The target was a DUF1828 domain-containing protein from Weeksellaceae, possibly a single domain of it.

Target sequence: MKNILKPFTSIGEFRLNSLISDYSNIFNLIEDEYDNITNWTTYYVEGQDIILFVENKFIVSIKCKELCIYNNINLIKSSTDIFKTMNLNVQFDEEVYIDDFEIQKVYNVDSLGLQCWTNVNNIIVSIII

Starting nanobody (both chains numbered sequentially): QVQLVESGGGLVQPGGSLRLSCAASGIDISVASVGWYRQAPGKQRELVARSYIDGRTEYADSVKGRFTISRDNDKSTVYLQMNSLKPEDTAVYYCNIRLYHGGGHPIRRSWGQGTQVTVSS

All structures, and all gains, losses and ties in binding, were computed rather than measured.

## Candidate 1: position 108

The edit was arginine 108 to tyrosine, in CDR3. The starting nanobody had no reliable pose, so Arg108 had no assignable partners. This edit counted as a predicted downgrade to binding. The variant also lacked a dependable pose, leaving no contacts to explain why.

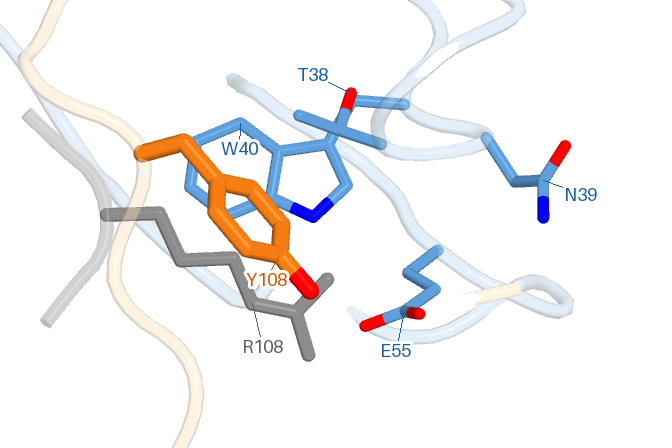
Arginine 108 to tyrosine near target Trp40 and Glu55, with the old side chain gray, the new one orange and target residues blue. Dashes in these pictures mark polar contacts in a single prediction; the text follows the consensus of the predictions, so the two can differ.

## Candidate 2: positions 98, 100 and 106

Three CDR3 residues without established contacts changed: arginine 98 to isoleucine, tyrosine 100 to serine and proline 106 to arginine. Predicted affinity diminished versus the incumbent, still the starting design. The pose remained uncertain, and no single edit could be blamed.

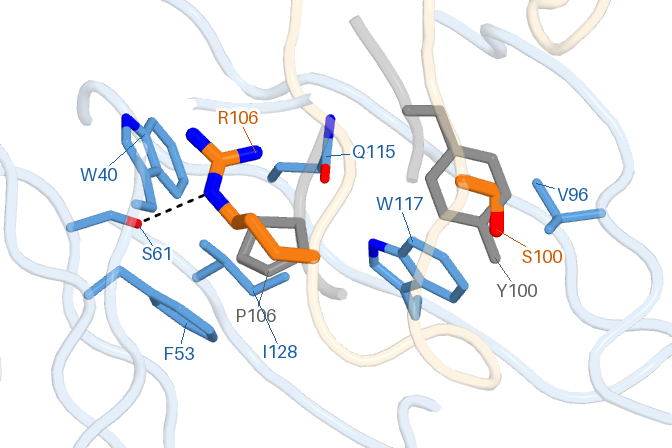
Proline 106 to arginine and tyrosine 100 to serine, with target Trp40, Phe53 and Trp117.

## Candidate 3: positions 31, 100 and 109

Valine 31 to leucine in CDR1 accompanied tyrosine 100 to phenylalanine and arginine 109 to tyrosine in CDR3, all without known partners. Once these edits were made, the modelled interaction was undermined. No trustworthy pose emerged to suggest a cause.

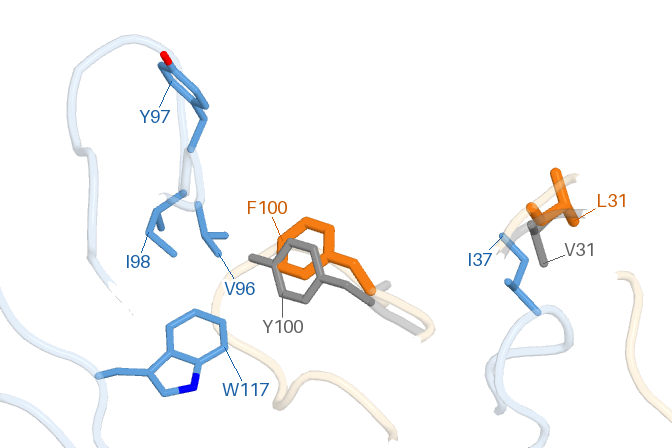
Tyrosine 100 to phenylalanine and valine 31 to leucine, with target Ile37, Val96 and Trp117.

## Candidate 4: position 99

The edit was leucine 99 to glutamine, at another CDR3 position with no defined contacts. Per the model, it probably enhanced recognition of the target, and this candidate became the incumbent.

A credible pose appeared, with Gln99 hydrogen-bonding to the backbone of target Ile37 and resting against target Thr38. Its amide may have anchored this target loop through a bond that leucine's side chain cannot form.

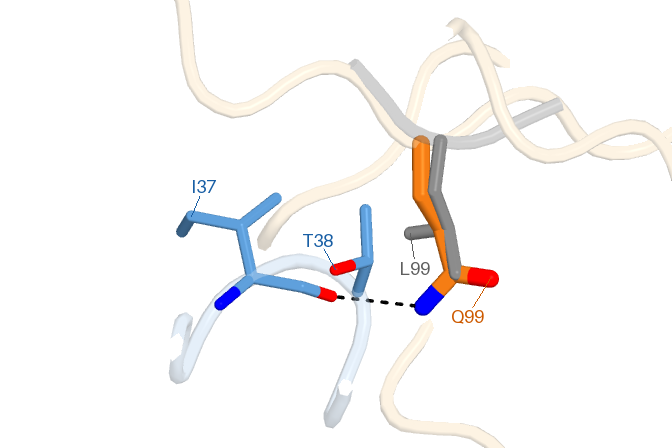
Leucine 99 to glutamine, with target Ile37 and Thr38.

## Candidate 5: position 100

The edit was tyrosine 100 to tryptophan, where Tyr100 lay against target Val96 and Trp117. Following it, the complex showed essentially unchanged predicted binding, and the incumbent stayed.

Trp100 kept both partners, while binder Val31 lost touch with target Ile37. Either aromatic ring apparently covered this hydrophobic patch adequately.

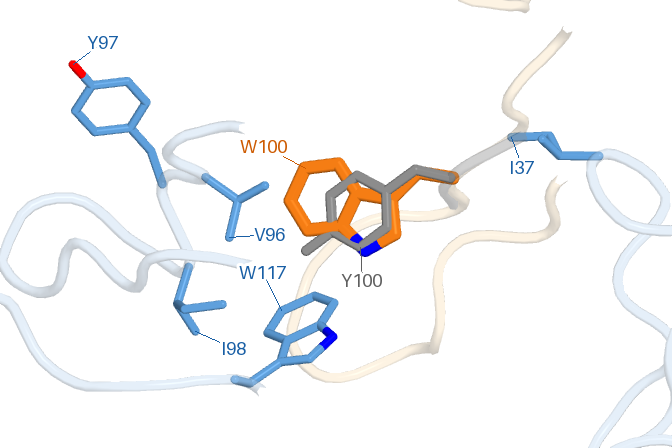
Tyrosine 100 to tryptophan, with target Val96 and Trp117.

## Candidate 6: position 98

The edit was arginine 98 to lysine. Arg98 formed a salt bridge with target Asp93. Against the incumbent, this was predicted to make a far better binder, and it was carried forward.

Lys98 bridged both target Asp93 and Glu94. Elsewhere, binder His105 gained contact with target Phe53, and binder Arg50 lost its bridge to Asp93. Lysine's compact charged tip may have fitted the acidic pair better than arginine's broad guanidinium.

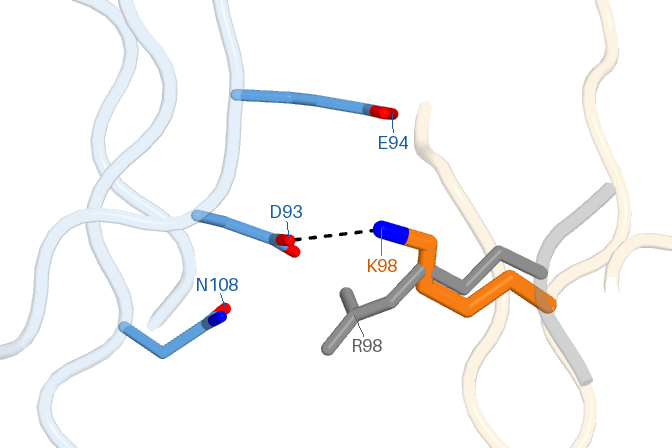
Arginine 98 to lysine, with target Asp93 and Glu94.

## Candidate 7: position 98

Lysine 98 to tyrosine replaced the residue bridging target Asp93 and Glu94. This amounted to a large predicted downgrade, and Lys98 stayed. The variant could not be placed reliably, probably because a bulky, neutral ring could not supply the charge those carboxylates favored.

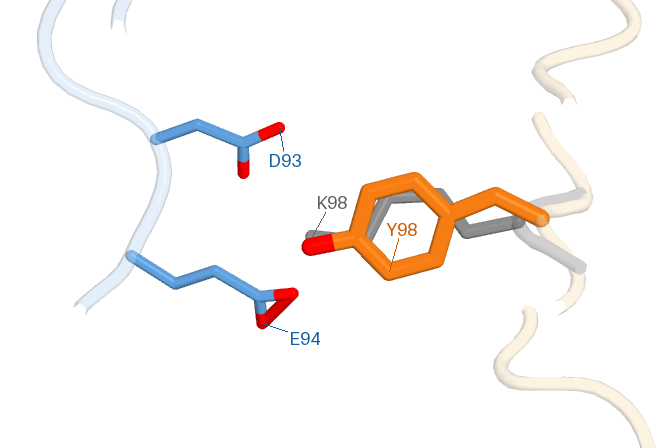
Lysine 98 to tyrosine, overlaid on the earlier design's pose, with target Asp93 and Glu94.

## Candidate 8: positions 103, 106 and 107

The CDR3 edits were glycine 103 to isoleucine, proline 106 to valine and isoleucine 107 to phenylalanine. Gly103 had no consistent partner, and Pro106 sat against target Trp40, Phe53 and Ile128. Ile107 touched target Glu94 and Trp117, and its backbone hydrogen-bonded to target Gln115. Predicted affinity improved greatly over the incumbent, and all three edits were kept.

Ile103 met target Asp32, Glu33 and Thr42, binder Val106 retained proline's partners, and Phe107 added target Val96 and Val106. Binder Arg50 regained its bridge to target Asp93, while His105 left target Phe53. Broader hydrophobic packing plausibly helped, though no edit was tested alone.

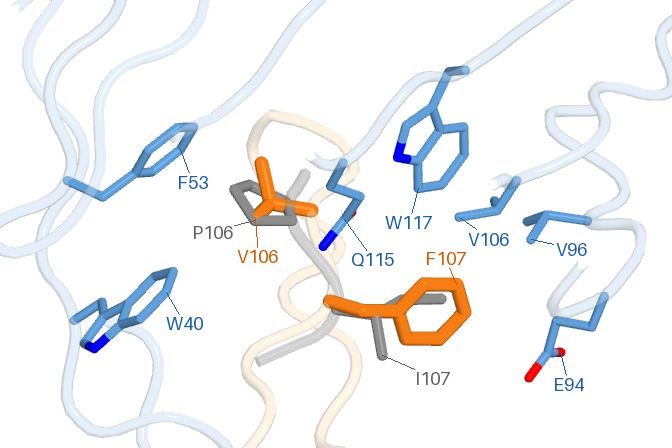
Proline 106 to valine and isoleucine 107 to phenylalanine, with target Trp40, Phe53, Val96 and Trp117.

## Candidate 9: position 104

The edit was glycine 104 to lysine. Gly104 made only a backbone hydrogen bond to target Lys63. With lysine in place, the modelled interaction was strengthened, giving a new incumbent.

Lys104 kept that bond, formed a salt bridge with target Asp32, hydrogen-bonded to target Tyr44, and lay along target Thr42, Tyr44 and Phe53. Its long chain and charged tip apparently outweighed binder His101 losing its hydrogen bonds to target Asp35 and Thr38 and its contact with Trp40.

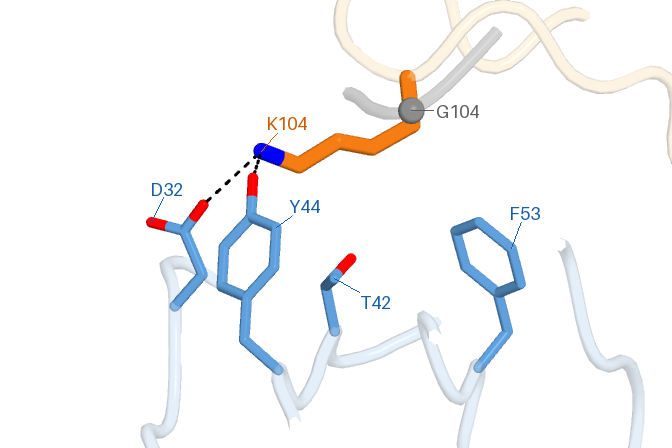
Glycine 104 to lysine, with target Asp32, Thr42, Tyr44 and Phe53.

## Candidate 10: position 101

The edit was histidine 101 to lysine. His101 nestled against target Asp35, Thr38 and Phe53. Per the model, the edit probably impaired recognition severely, and it was dropped. No dependable pose remained. Despite the nearby aspartate, the site may have needed a compact ring more than a positive charge.

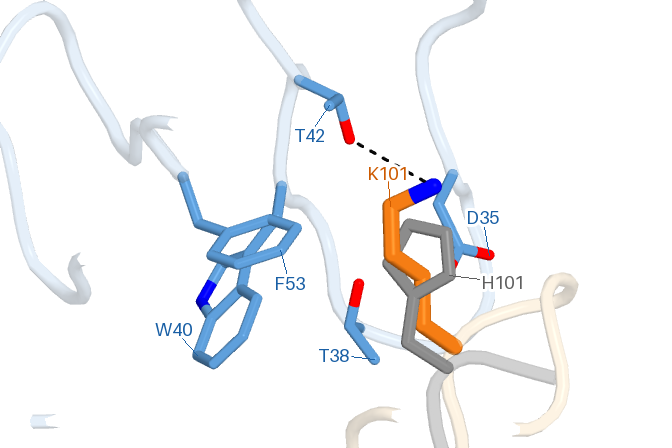
Histidine 101 to lysine, with target Asp35, Thr38 and Phe53.

## Candidate 11: position 108

The edit was arginine 108 to proline. Arg108 hydrogen-bonded to the backbone of target Thr38, lay against target Trp40 and formed a salt bridge with target Glu55. Following the edit, the complex showed greatly impaired predicted binding, so Arg108 stayed. The pose became uncertain, probably because proline lacked arginine's reach, charge and hydrogen-bond donors.

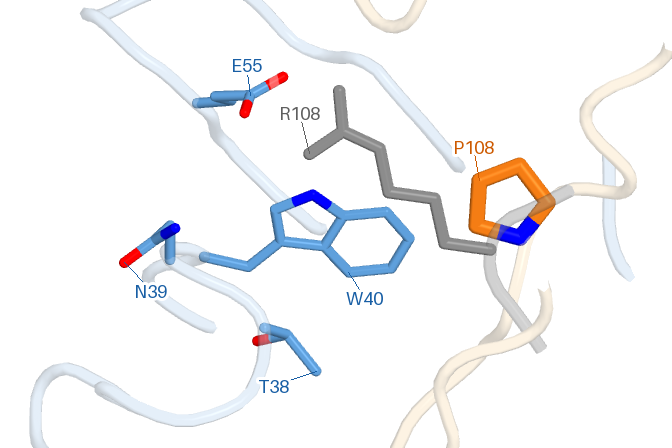
Arginine 108 to proline, with target Thr38, Trp40 and Glu55.

## Candidate 12: position 50

The edit was arginine 50 to asparagine, in CDR2. Arg50 bridged target Asp93 and Glu94 and hydrogen-bonded to the Asp93 backbone. Against the incumbent, the variant was predicted to be a poorer binder and was set aside. Asn50 made no lasting contact, likely being too short and uncharged to engage the acidic pair.

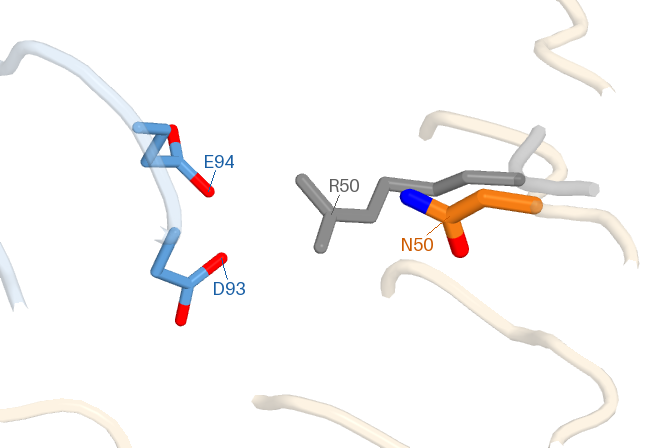
Arginine 50 to asparagine, with target Asp93 and Glu94.

## Candidate 13: positions 31, 100 and 107

The edits were valine 31 to threonine, tyrosine 100 to arginine and phenylalanine 107 to tyrosine. Val31 touched target Ile37, Tyr100 covered target Val96 and Trp117, and Phe107 contacted target Glu94, Val96, Val106, Gln115 and Trp117. Together they were a predicted downgrade, and none was kept.

Tyr107 retained its partners and added a hydrogen bond to Glu94, but Thr31 and Arg100 only grazed the target, and binder Arg50 lost its bridge to Glu94. Reduced hydrophobic packing may have been the cost, though the edits could not be separated.

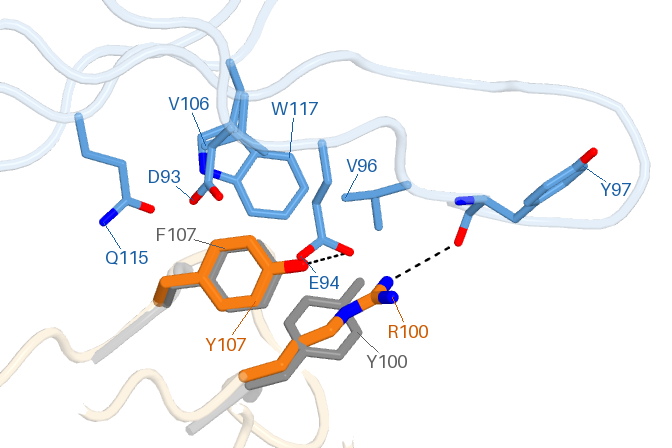
Phenylalanine 107 to tyrosine and tyrosine 100 to arginine, with target Glu94, Val96 and Trp117.

## Candidate 14: position 108

Arginine 108 to tyrosine was tried again, now with Arg108 engaging target Thr38, Trp40 and Glu55. Predicted affinity fell far below the incumbent's, and the edit was discarded. As with proline, no reliable pose survived, suggesting that an aromatic ring could not replace arginine's charge and hydrogen bonding.

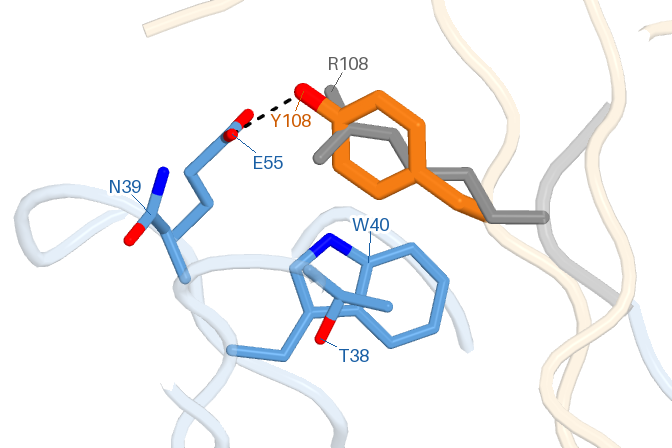
Arginine 108 to tyrosine, with target Thr38, Trp40 and Glu55.

## Candidate 15: position 31

The edit was valine 31 to isoleucine, where Val31 leaned on target Ile37. Once it was made, the modelled interaction was preserved at about the same level, and the incumbent stayed. Ile31 touched the same residue, so the extra carbon apparently added little.

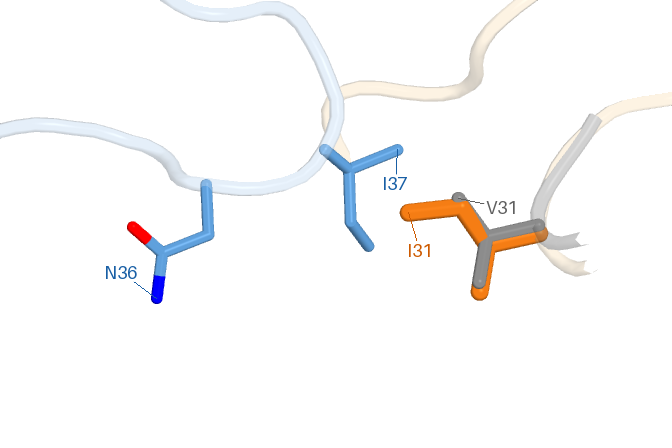
Valine 31 to isoleucine, with target Asn36 and Ile37.

## Candidate 16: positions 52, 104 and 109

Tyrosine 52 to isoleucine in CDR2 joined lysine 104 to leucine and arginine 109 to glutamate. Tyr52 only brushed target Glu94. Lys104 engaged target Asp32, Thr42, Tyr44, Phe53 and Lys63, while Arg109 hydrogen-bonded to target Asn108 and bridged target Asp110. Per the model, the set probably impaired recognition, and it was not adopted.

Ile52 had no stable partner, Leu104 lost Asp32 and Tyr44, and Glu109 sat near the similarly charged target Asp93. Binder His101 also left target Phe53. Lost salt bridges and added repulsion were plausible causes, with each edit's share unknown.

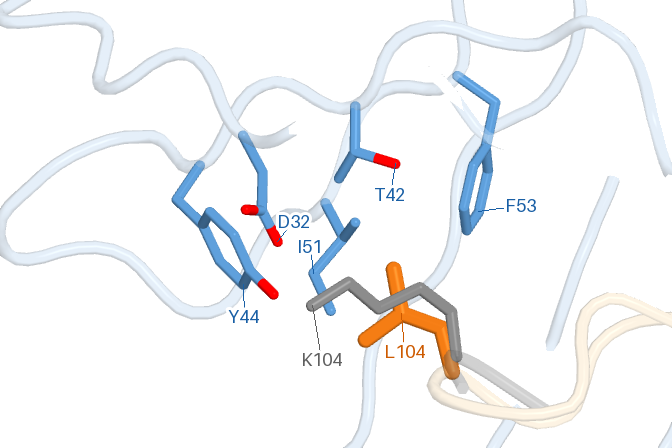
Lysine 104 to leucine, with target Asp32, Thr42, Tyr44 and Phe53.

## Candidate 17: position 106

The edit was valine 106 to leucine. Binder Val106 fitted against target Trp40, Phe53 and Ile128. Following the edit, the complex showed impaired predicted binding, and valine stayed.

Leu106 kept the same partners, and neighboring binder residues even gained contacts, so the contacts did not explain the loss. The site may have preferred a smaller side chain.

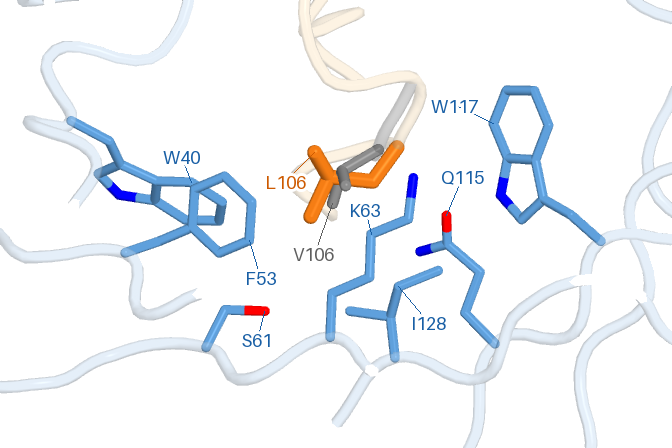
Valine 106 to leucine, with target Trp40, Phe53 and Ile128.

## The resulting design and the target's preferences

Candidate 9 was the best overall, with a confidently modelled interface and far better predicted binding than the start. It carried Lys98, Gln99, Ile103, Lys104, Val106 and Phe107.

Final sequence: QVQLVESGGGLVQPGGSLRLSCAASGIDISVASVGWYRQAPGKQRELVARSYIDGRTEYADSVKGRFTISRDNDKSTVYLQMNSLKPEDTAVYYCNIKQYHGIKHVFRRSWGQGTQVTVSS

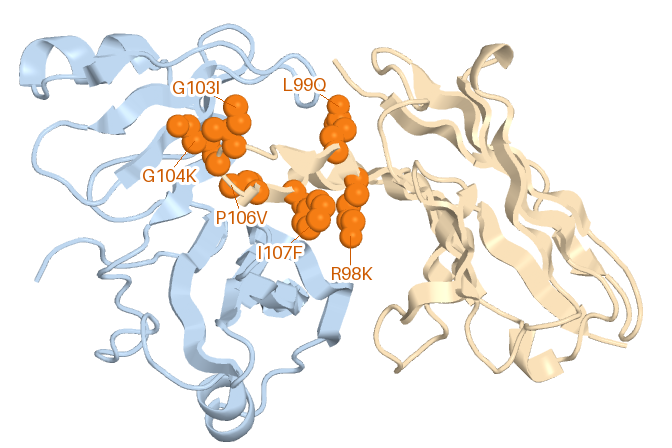
The whole final complex, with the target pale blue, the binder pale orange and side chains differing from the start as orange spheres.

CDR3 carried most of the interface. The predictions favored positive binder residues facing target acids: Lys98 and Arg50 at Asp93 and Glu94, Lys104 at Asp32, Arg108 at Glu55 and, less directly tested, Arg109 at Asp110. They also favored glutamine at 99 for the target's Ile37 backbone and histidine at 101.

The hydrophobic target surface suited binder aromatics at 100 and 107, over Val96 and Trp117, and valine at 106, against Trp40, Phe53 and Ile128. Either valine or isoleucine served at binder position 31.

The predictions argued against removing the charge at binder positions 50, 98 or 108, placing lysine at 101 or enlarging 106 to leucine. More tentatively, they disfavored replacing the aromatic at 100 with a small or charged residue, or putting an acid at 109.